The target is the flagellar protein FliT from Pseudomonadota, possibly a single domain of it. The site lies on its helices, where a hydrophobic patch adjoins a charged surface, and the binder is a 123-residue nanobody.

Target sequence: MEQWTQDEAIAFECARECITDLMGIQSGLLCEEENKPNPDQASIDKYKAELSRLVRERTALTVTNQTEIARVRSEYGAMVRAWRASHKAMVQ

Starting nanobody: QLQLVESGGGLVQAGGSLRLSCTASGFALIMGWFRQGPGKEREFVASIVSDGSLKNYADSVKGRFTISRDNAKNTLYLQMNSLKSEDTAVYYCAATNRLFLGLLKSADGYDYWGKGTRVTVSS

Folding the sequences together gives this model.
Amino acid sequence: MEQWTQDEAIAFECARECITDLMGIQSGLLCEEENKPNPDQASIDKYKAELSRLVRERTALTVTNQTEIARVRSEYGAMVRAWRASHKAMVQ
Amino acid sequence: QLQLVESGGGLVQAGGSLRLSCTASGFALIMGWFRQGPGKEREFVASIVSDGSLKNYADSVKGRFTISRDNAKNTLYLQMNSLKSEDTAVYYCAATNRLFLGLLKSADGYDYWGKGTRVTVSS
Repeated sequence: MEQWTQDEAIAFECARECITDLMGIQSGLLCEEENKPNPDQASIDKYKAELSRLVRERTALTVTNQTEIARVRSEYGAMVRAWRASHKAMVQ
Repeated sequence: QLQLVESGGGLVQAGGSLRLSCTASGFALIMGWFRQGPGKEREFVASIVSDGSLKNYADSVKGRFTISRDNAKNTLYLQMNSLKSEDTAVYYCAATNRLFLGLLKSADGYDYWGKGTRVTVSS
């Protein structure tokens, strides 16, 4: 069994956290839609499917696949930052 | 209701370049370009997030097309270089403020659409 470095373990956990952050965003969007007077079922189904996909992706991530870890950190990290920035601006 | 208006389409010779623009009536978290060739389904071309930090391209256009946006003008751009006859299509601007992350390369991930601008690449 191959050992991994502390840096590799940190990168792995950061990638998992990016996925978890996106799951939180999706769950909030789902809840928001469900609480509308006229919820859109197609949107609800899309959010639920995305949550399921993210759960599978987080589960499939392994510390040994550092290429995939880097991709997840880069892409999902960028999306989390863009989402948070846009919601900060929209609130004002 | 976000409104999108494309411009910049036209006739161009193979190997040439063309720049498409799309003006939005307001802010969009994600904007993208799709295209529909004769007798084909609408296909993903490129997308860009609001701060420009993440861009995606269809494999068929990588290295030839560049997506960009100017948020001060609410305008999306597509610089198309090294055009081929297979790039002939109606090009559609798309946008969403909802995050359907797994659908960003699918028309189903976008809520707002322009009427399209026609690009014809002649040999």

Every structure and binding outcome here comes from computation, not experiment. Numbering runs sequentially along each chain and follows no antibody scheme.

At the start, binder L29, I30 and V49 rest on the patch formed by target M79, A82 and W83. The binder's CDR3 loop, which includes R98 to L103, reaches from there toward target K46, Y47 and E50. Each trial makes replacements in the parent, the best binder so far.

Problem: Can the L29W/F100K variant out-bind the starting design?

Solution: No, it is predicted to fall far short. Binder L29 lies against target A82 and W83, and binder F100 against target K46 and Y47, but the variant cannot be placed reliably. Tryptophan may crowd its site, or lysine may repel target K46; the trial cannot separate these effects.

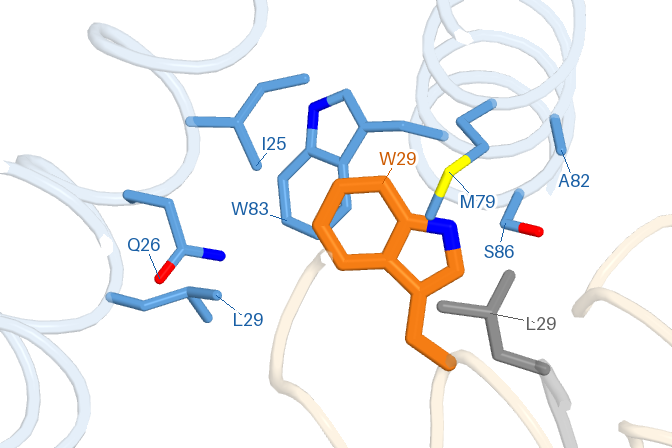
Binder L29W beside target M79, A82 and W83, with the old side chain gray, the new one orange and target residues blue. Dashes in these pictures mark polar contacts in a single prediction; the text counts only contacts that most of the models share.

Problem: Say we engineer L99Y/D108W into the binder. Gain, loss, or no real change in binding?

Solution: A large predicted loss. Binder L99 touches target M79 and W83 and makes a backbone hydrogen bond with target Q26, while binder D108 makes one with target K46. The variant has no dependable binding position, perhaps because a bulky ring disturbs these close fits.

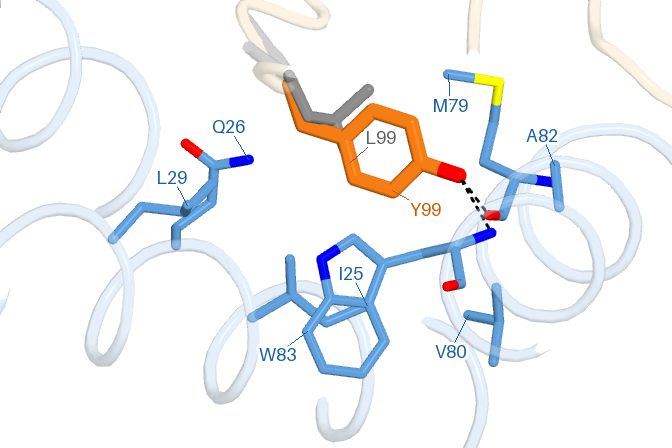
Binder L99Y among target Q26, M79 and W83.

Problem: Would you keep the L54T/D108W variant or drop it?

Solution: Drop it; predicted binding suffers badly. Threonine shortens the binder side chain resting on target E75, and tryptophan replaces the aspartate next to target K46. The complex becomes uncertain. D108W is a suspect, being shared with the previous trial, but is not tested alone.

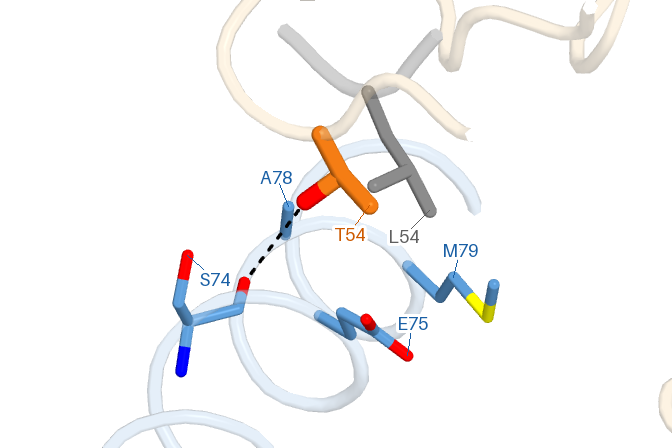
Binder L54T near target E75, A78 and M79.

Problem: If I30L/R98I is adopted, is it worth keeping for binding?

Solution: No, modelled binding declines. Binder position 30 loses its hold on target M79, and position 98 trades a hydrogen bond to target S43 for packing against target Y47. These losses apparently outweigh removing a positive charge near target K46 and adding a backbone hydrogen bond between binder L101 and target E50.

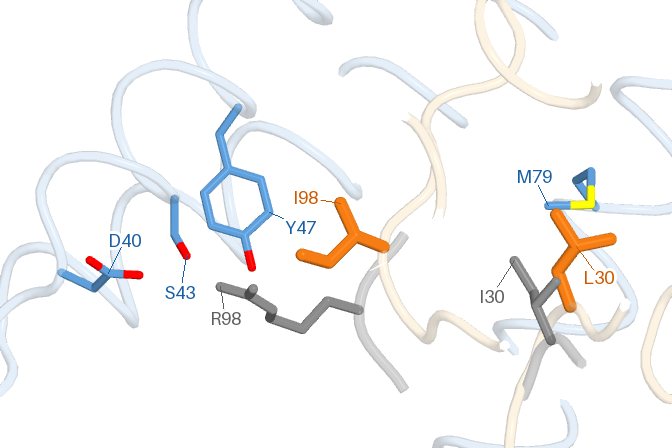
Binder I30L/R98I with target S43, Y47 and M79.

Problem: Suppose F100W is present. Does the nanobody become a poorer binder?

Solution: No, it is predicted to be about as good as before. The larger ring stays on target K46 and Y47 and also reaches S43. Binder L54 meets target M79, and binder L101 gains a backbone hydrogen bond to target E50. The added contacts bring no clear benefit, so the parent stays.

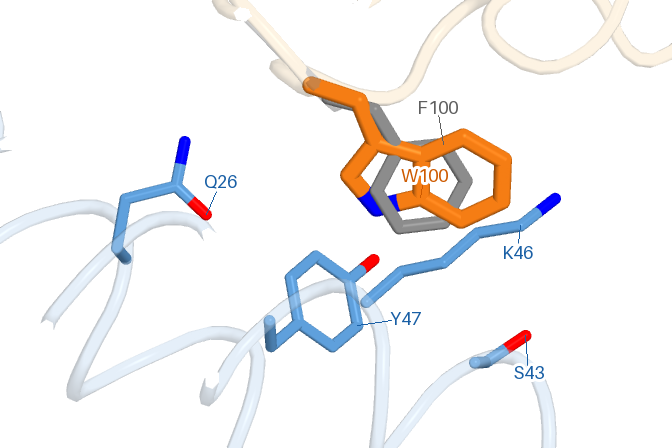
Binder F100W beside target S43, K46 and Y47.

Problem: If the L101D variant is made, does it lose grip on the target?

Solution: Yes, its grip is expected to loosen. Binder L101 sits among target L22, Y76 and M79, whereas the aspartate variant has no convincing placement. Burying a charge in this hydrophobic pocket probably costs favorable interactions with water and returns little.

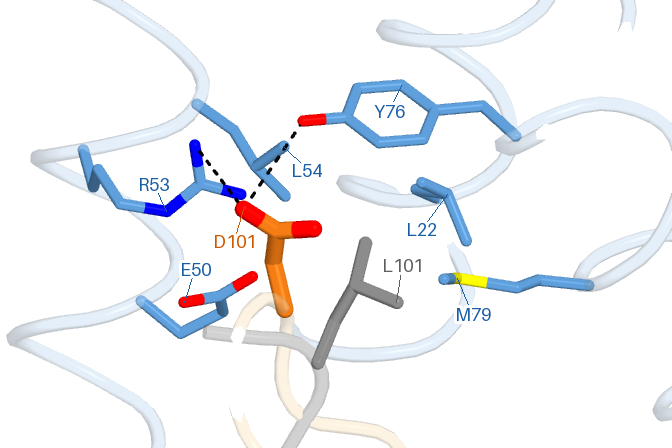
Binder L101D among target L22, Y76 and M79.

Problem: Can the L101V/G102Y variant out-bind the parent?

Solution: Yes, by prediction it can, and it becomes the parent. Binder V101 keeps the pocket contacts and adds a backbone hydrogen bond to target E50. Binder Y102 retains glycine's backbone bond, lays its ring against target E50, R53 and L54, and hydrogen-bonds to target E57. Target M79 loses binder I30 but gains binder L54 and L104. Tyrosine plausibly fills space that glycine leaves empty, though either replacement may contribute.

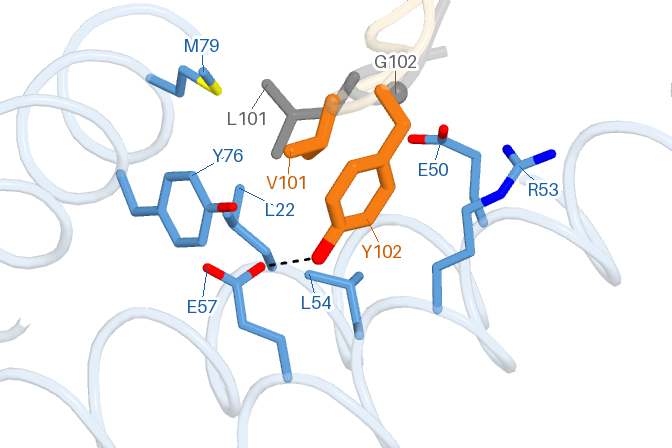
Binder L101V/G102Y with target L22, E50, R53, L54, E57 and Y76.

Problem: Say we engineer V49I/F100W into the binder. Gain, loss, or no real change?

Solution: A computed gain, and both replacements carry forward. Binder V49 only grazes target A82, while the longer isoleucine settles against target M79 and A82. Binder W100 covers target K46, Y47 and E50, as phenylalanine does in the parent. Binder L99 also reaches target I25, and binder V101 target L54. The earlier tie for F100W suggests a role for V49I, but that comparison used a different parent.

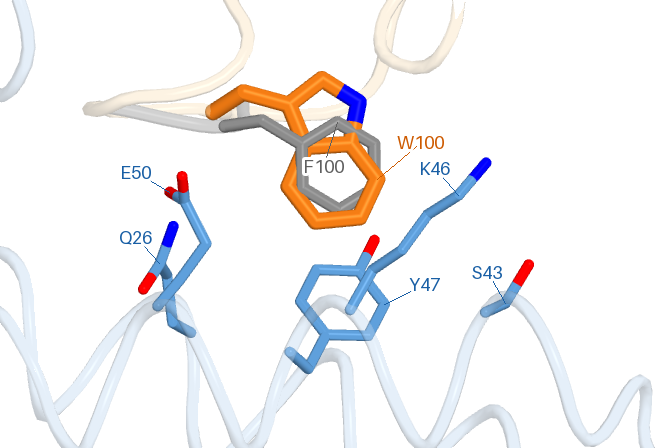
Binder F100W beside target K46, Y47 and E50.

Problem: Would you keep the I49L/L103F variant or drop it?

Solution: Drop it; modelled binding suffers. Binder L49 stays on target A82 but exchanges M79 for A78. Binder F103 preserves leucine's contacts and adds packing on target E50. Isoleucine's branching may suit the hydrophobic patch better, although the new ring could also be responsible.

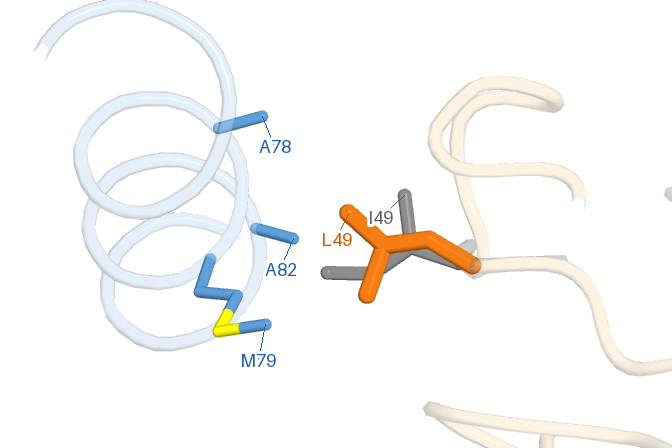
Binder I49L near target A78, M79 and A82.

Problem: If W100V/V101M is adopted, is it worth keeping?

Solution: No, predicted binding declines. The small binder V100 no longer reaches target E50, and binder M101 loses target L22 and L54. Neighboring Y102 gives up its backbone bond to target E50 and its contact with target L54. Despite new contacts elsewhere, the loop seems less well seated.

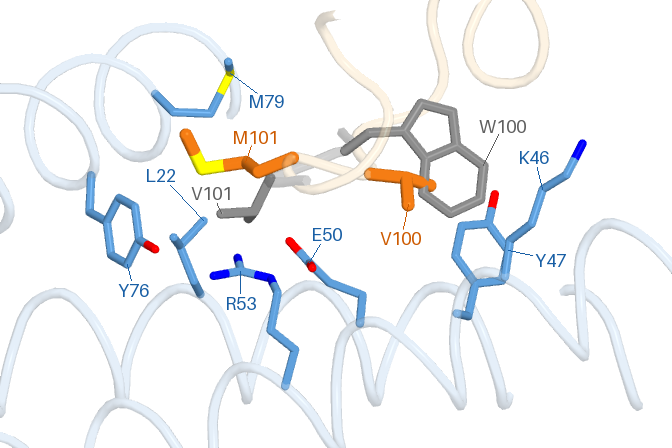
Binder W100V/V101M with target L22, K46, Y47, E50 and Y76.

Problem: Suppose L29S is present. Does the nanobody become a poorer binder?

Solution: Yes, a far poorer one in the prediction. Small, polar serine replaces the leucine lying against target A82 and W83, and no trustworthy complex emerges. As the only replacement, it suggests that hydrophobic bulk here helps anchor the binder.

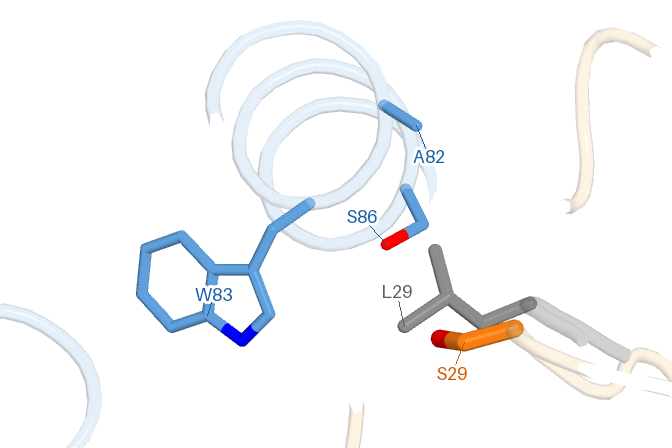
Binder L29S beside target A82, W83 and S86.

Problem: If the R98K/W100Y variant is made, does it lose grip?

Solution: Yes, its computed grip loosens greatly. Binder K98 still hydrogen-bonds to target S43, and binder Y100 holds target K46 and Y47 but loses E50. Binder V101 also parts from target L54. These modest changes do not explain so large a loss.

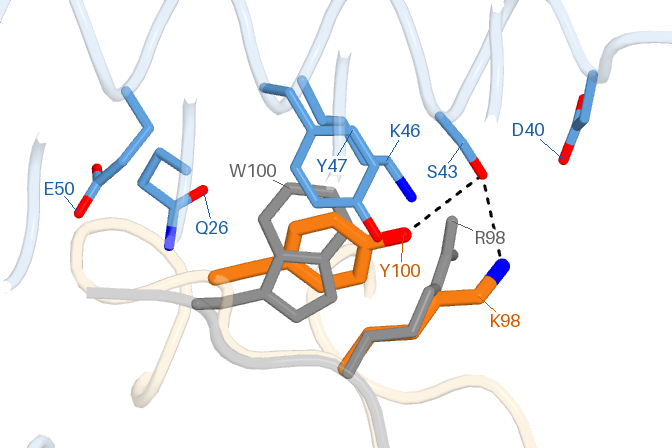
Binder R98K/W100Y with target S43, K46, Y47 and E50.

Problem: Can the W100L variant out-bind the parent?

Solution: No, it is expected to fall far short. Leucine still touches target K46, Y47 and E50, but binder V101 and Y102 both lose target L54, and Y102 loses its backbone bond to target E50. The broad tryptophan ring may help position the neighboring loop residues.

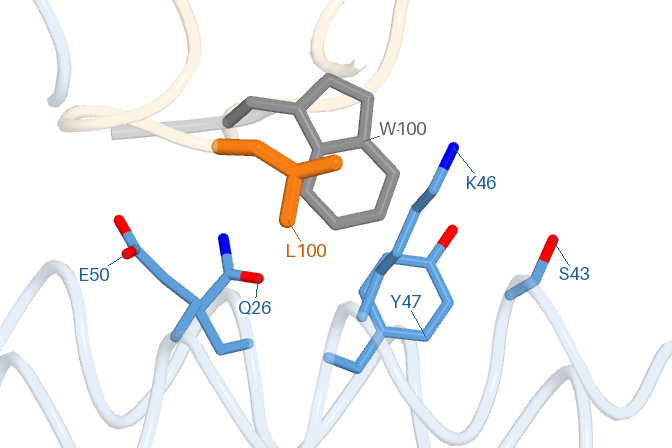
Binder W100L near target K46, Y47 and E50.

Problem: Say we engineer L29W/Y102I into the binder. Gain, loss, or no real change?

Solution: A large predicted loss, with no reliable binding position. Isoleucine lacks the ring that binder Y102 rests on target E50, R53 and L54, and the hydroxyl suited to target E57. Tryptophan may also be too large beside target A82 and W83, so the cause remains open.

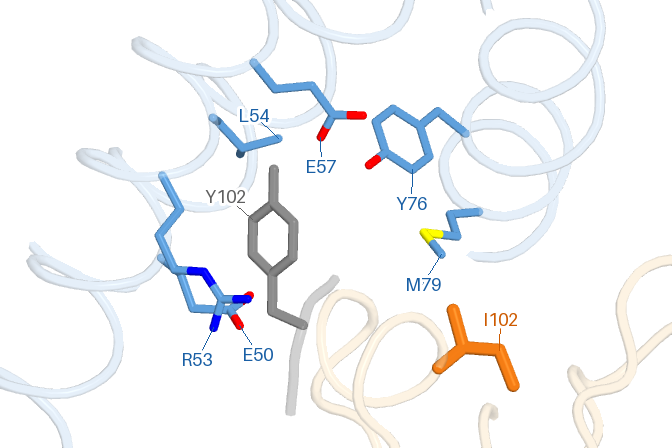
Binder Y102I, laid onto the parent's pose, with target E50, R53, L54 and E57.

Problem: Would you keep the L29F variant or drop it?

Solution: Keep it; predicted binding improves, making this the parent. Binder F29 retains target A82 and W83 and extends to M79, a plausible fit for an aromatic ring beside methionine and tryptophan. Binder I49 gains target A78, binder D51 meets target A82, and binder R98 forms a salt bridge with target E33, although binder L54 and V101 leave target M79.

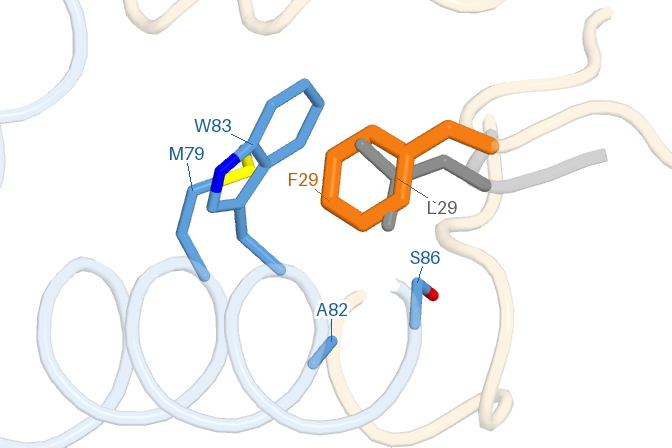
Binder L29F beside target M79, A82 and W83.

Problem: If V101I/Y102M is adopted, is it worth keeping?

Solution: No, computed binding declines. Binder I101 exchanges target L54 for M79. Binder M102 remains on target E50 and R53 but loses target L54 and the hydrogen bond to target E57. The missing tyrosine hydroxyl is a plausible cause, though neither replacement is isolated.

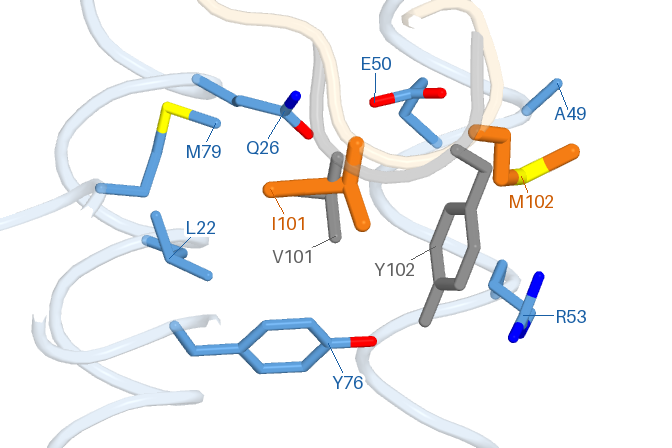
Binder V101I/Y102M with target L22, E50, R53, Y76 and M79.

Problem: Suppose N97M is present. Does the nanobody become a poorer binder?

Solution: No, it is modelled as about equally good, and the parent stays. Binder N97 only brushes target W83, and methionine merely skims target W83 and M90, suggesting a peripheral position. The salt bridge between binder R98 and target E33 disappears without an evident cost.

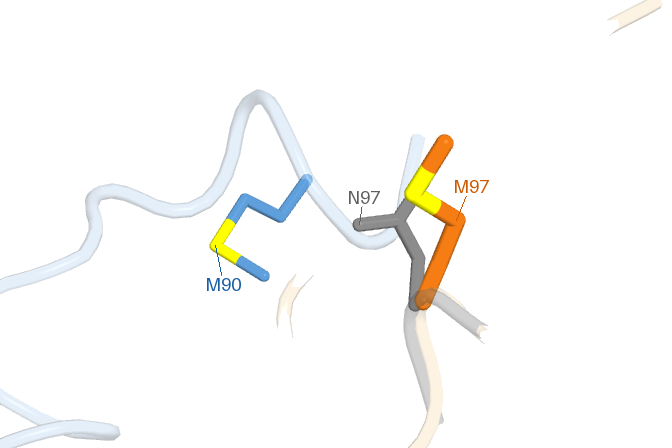
Binder N97M near target M90.

The best design overall is L29F/V49I/F100W/L101V/G102Y. It is predicted to bind far better than the start, with a confidently modelled interface.

Final sequence: QLQLVESGGGLVQAGGSLRLSCTASGFAFIMGWFRQGPGKEREFVASIISDGSLKNYADSVKGRFTISRDNAKNTLYLQMNSLKSEDTAVYYCAATNRLWVYLLKSADGYDYWGKGTRVTVSS

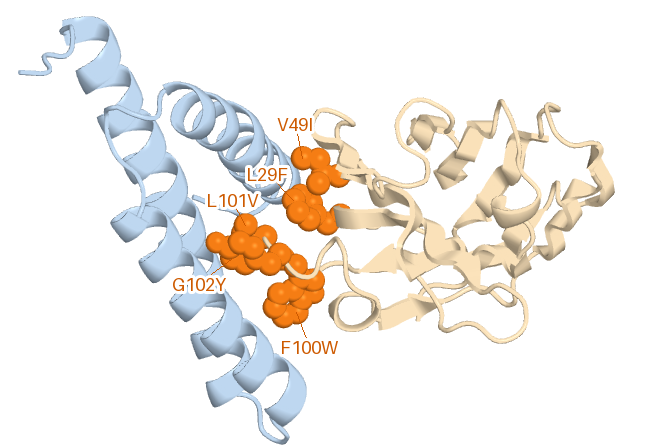
The whole final complex, with the target pale blue, the binder pale orange and side chains that differ from the start as orange spheres.

The predictions favor a binder that covers target M79, A82 and W83 with well-fitted hydrophobic side chains: phenylalanine at binder position 29, isoleucine at 49 and the original leucine at 99. Along the loop, they favor tryptophan at 100 against target K46, Y47 and E50, valine at 101 against target L22, L54 and Y76, and tyrosine at 102 reaching target R53 and E57. Backbone hydrogen bonds to target Q26, K46 and E50, and the bond from binder R98 to target S43, accompany this packing. Support for binder I49, V101 and Y102 comes from paired replacements.

The predictions argue against serine at binder position 29, leucine at 100 and a negative charge at 101. Less certainly, because the evidence comes from pairs, they disfavor tryptophan at 29 or 108 and giving up R98, L99 or Y102.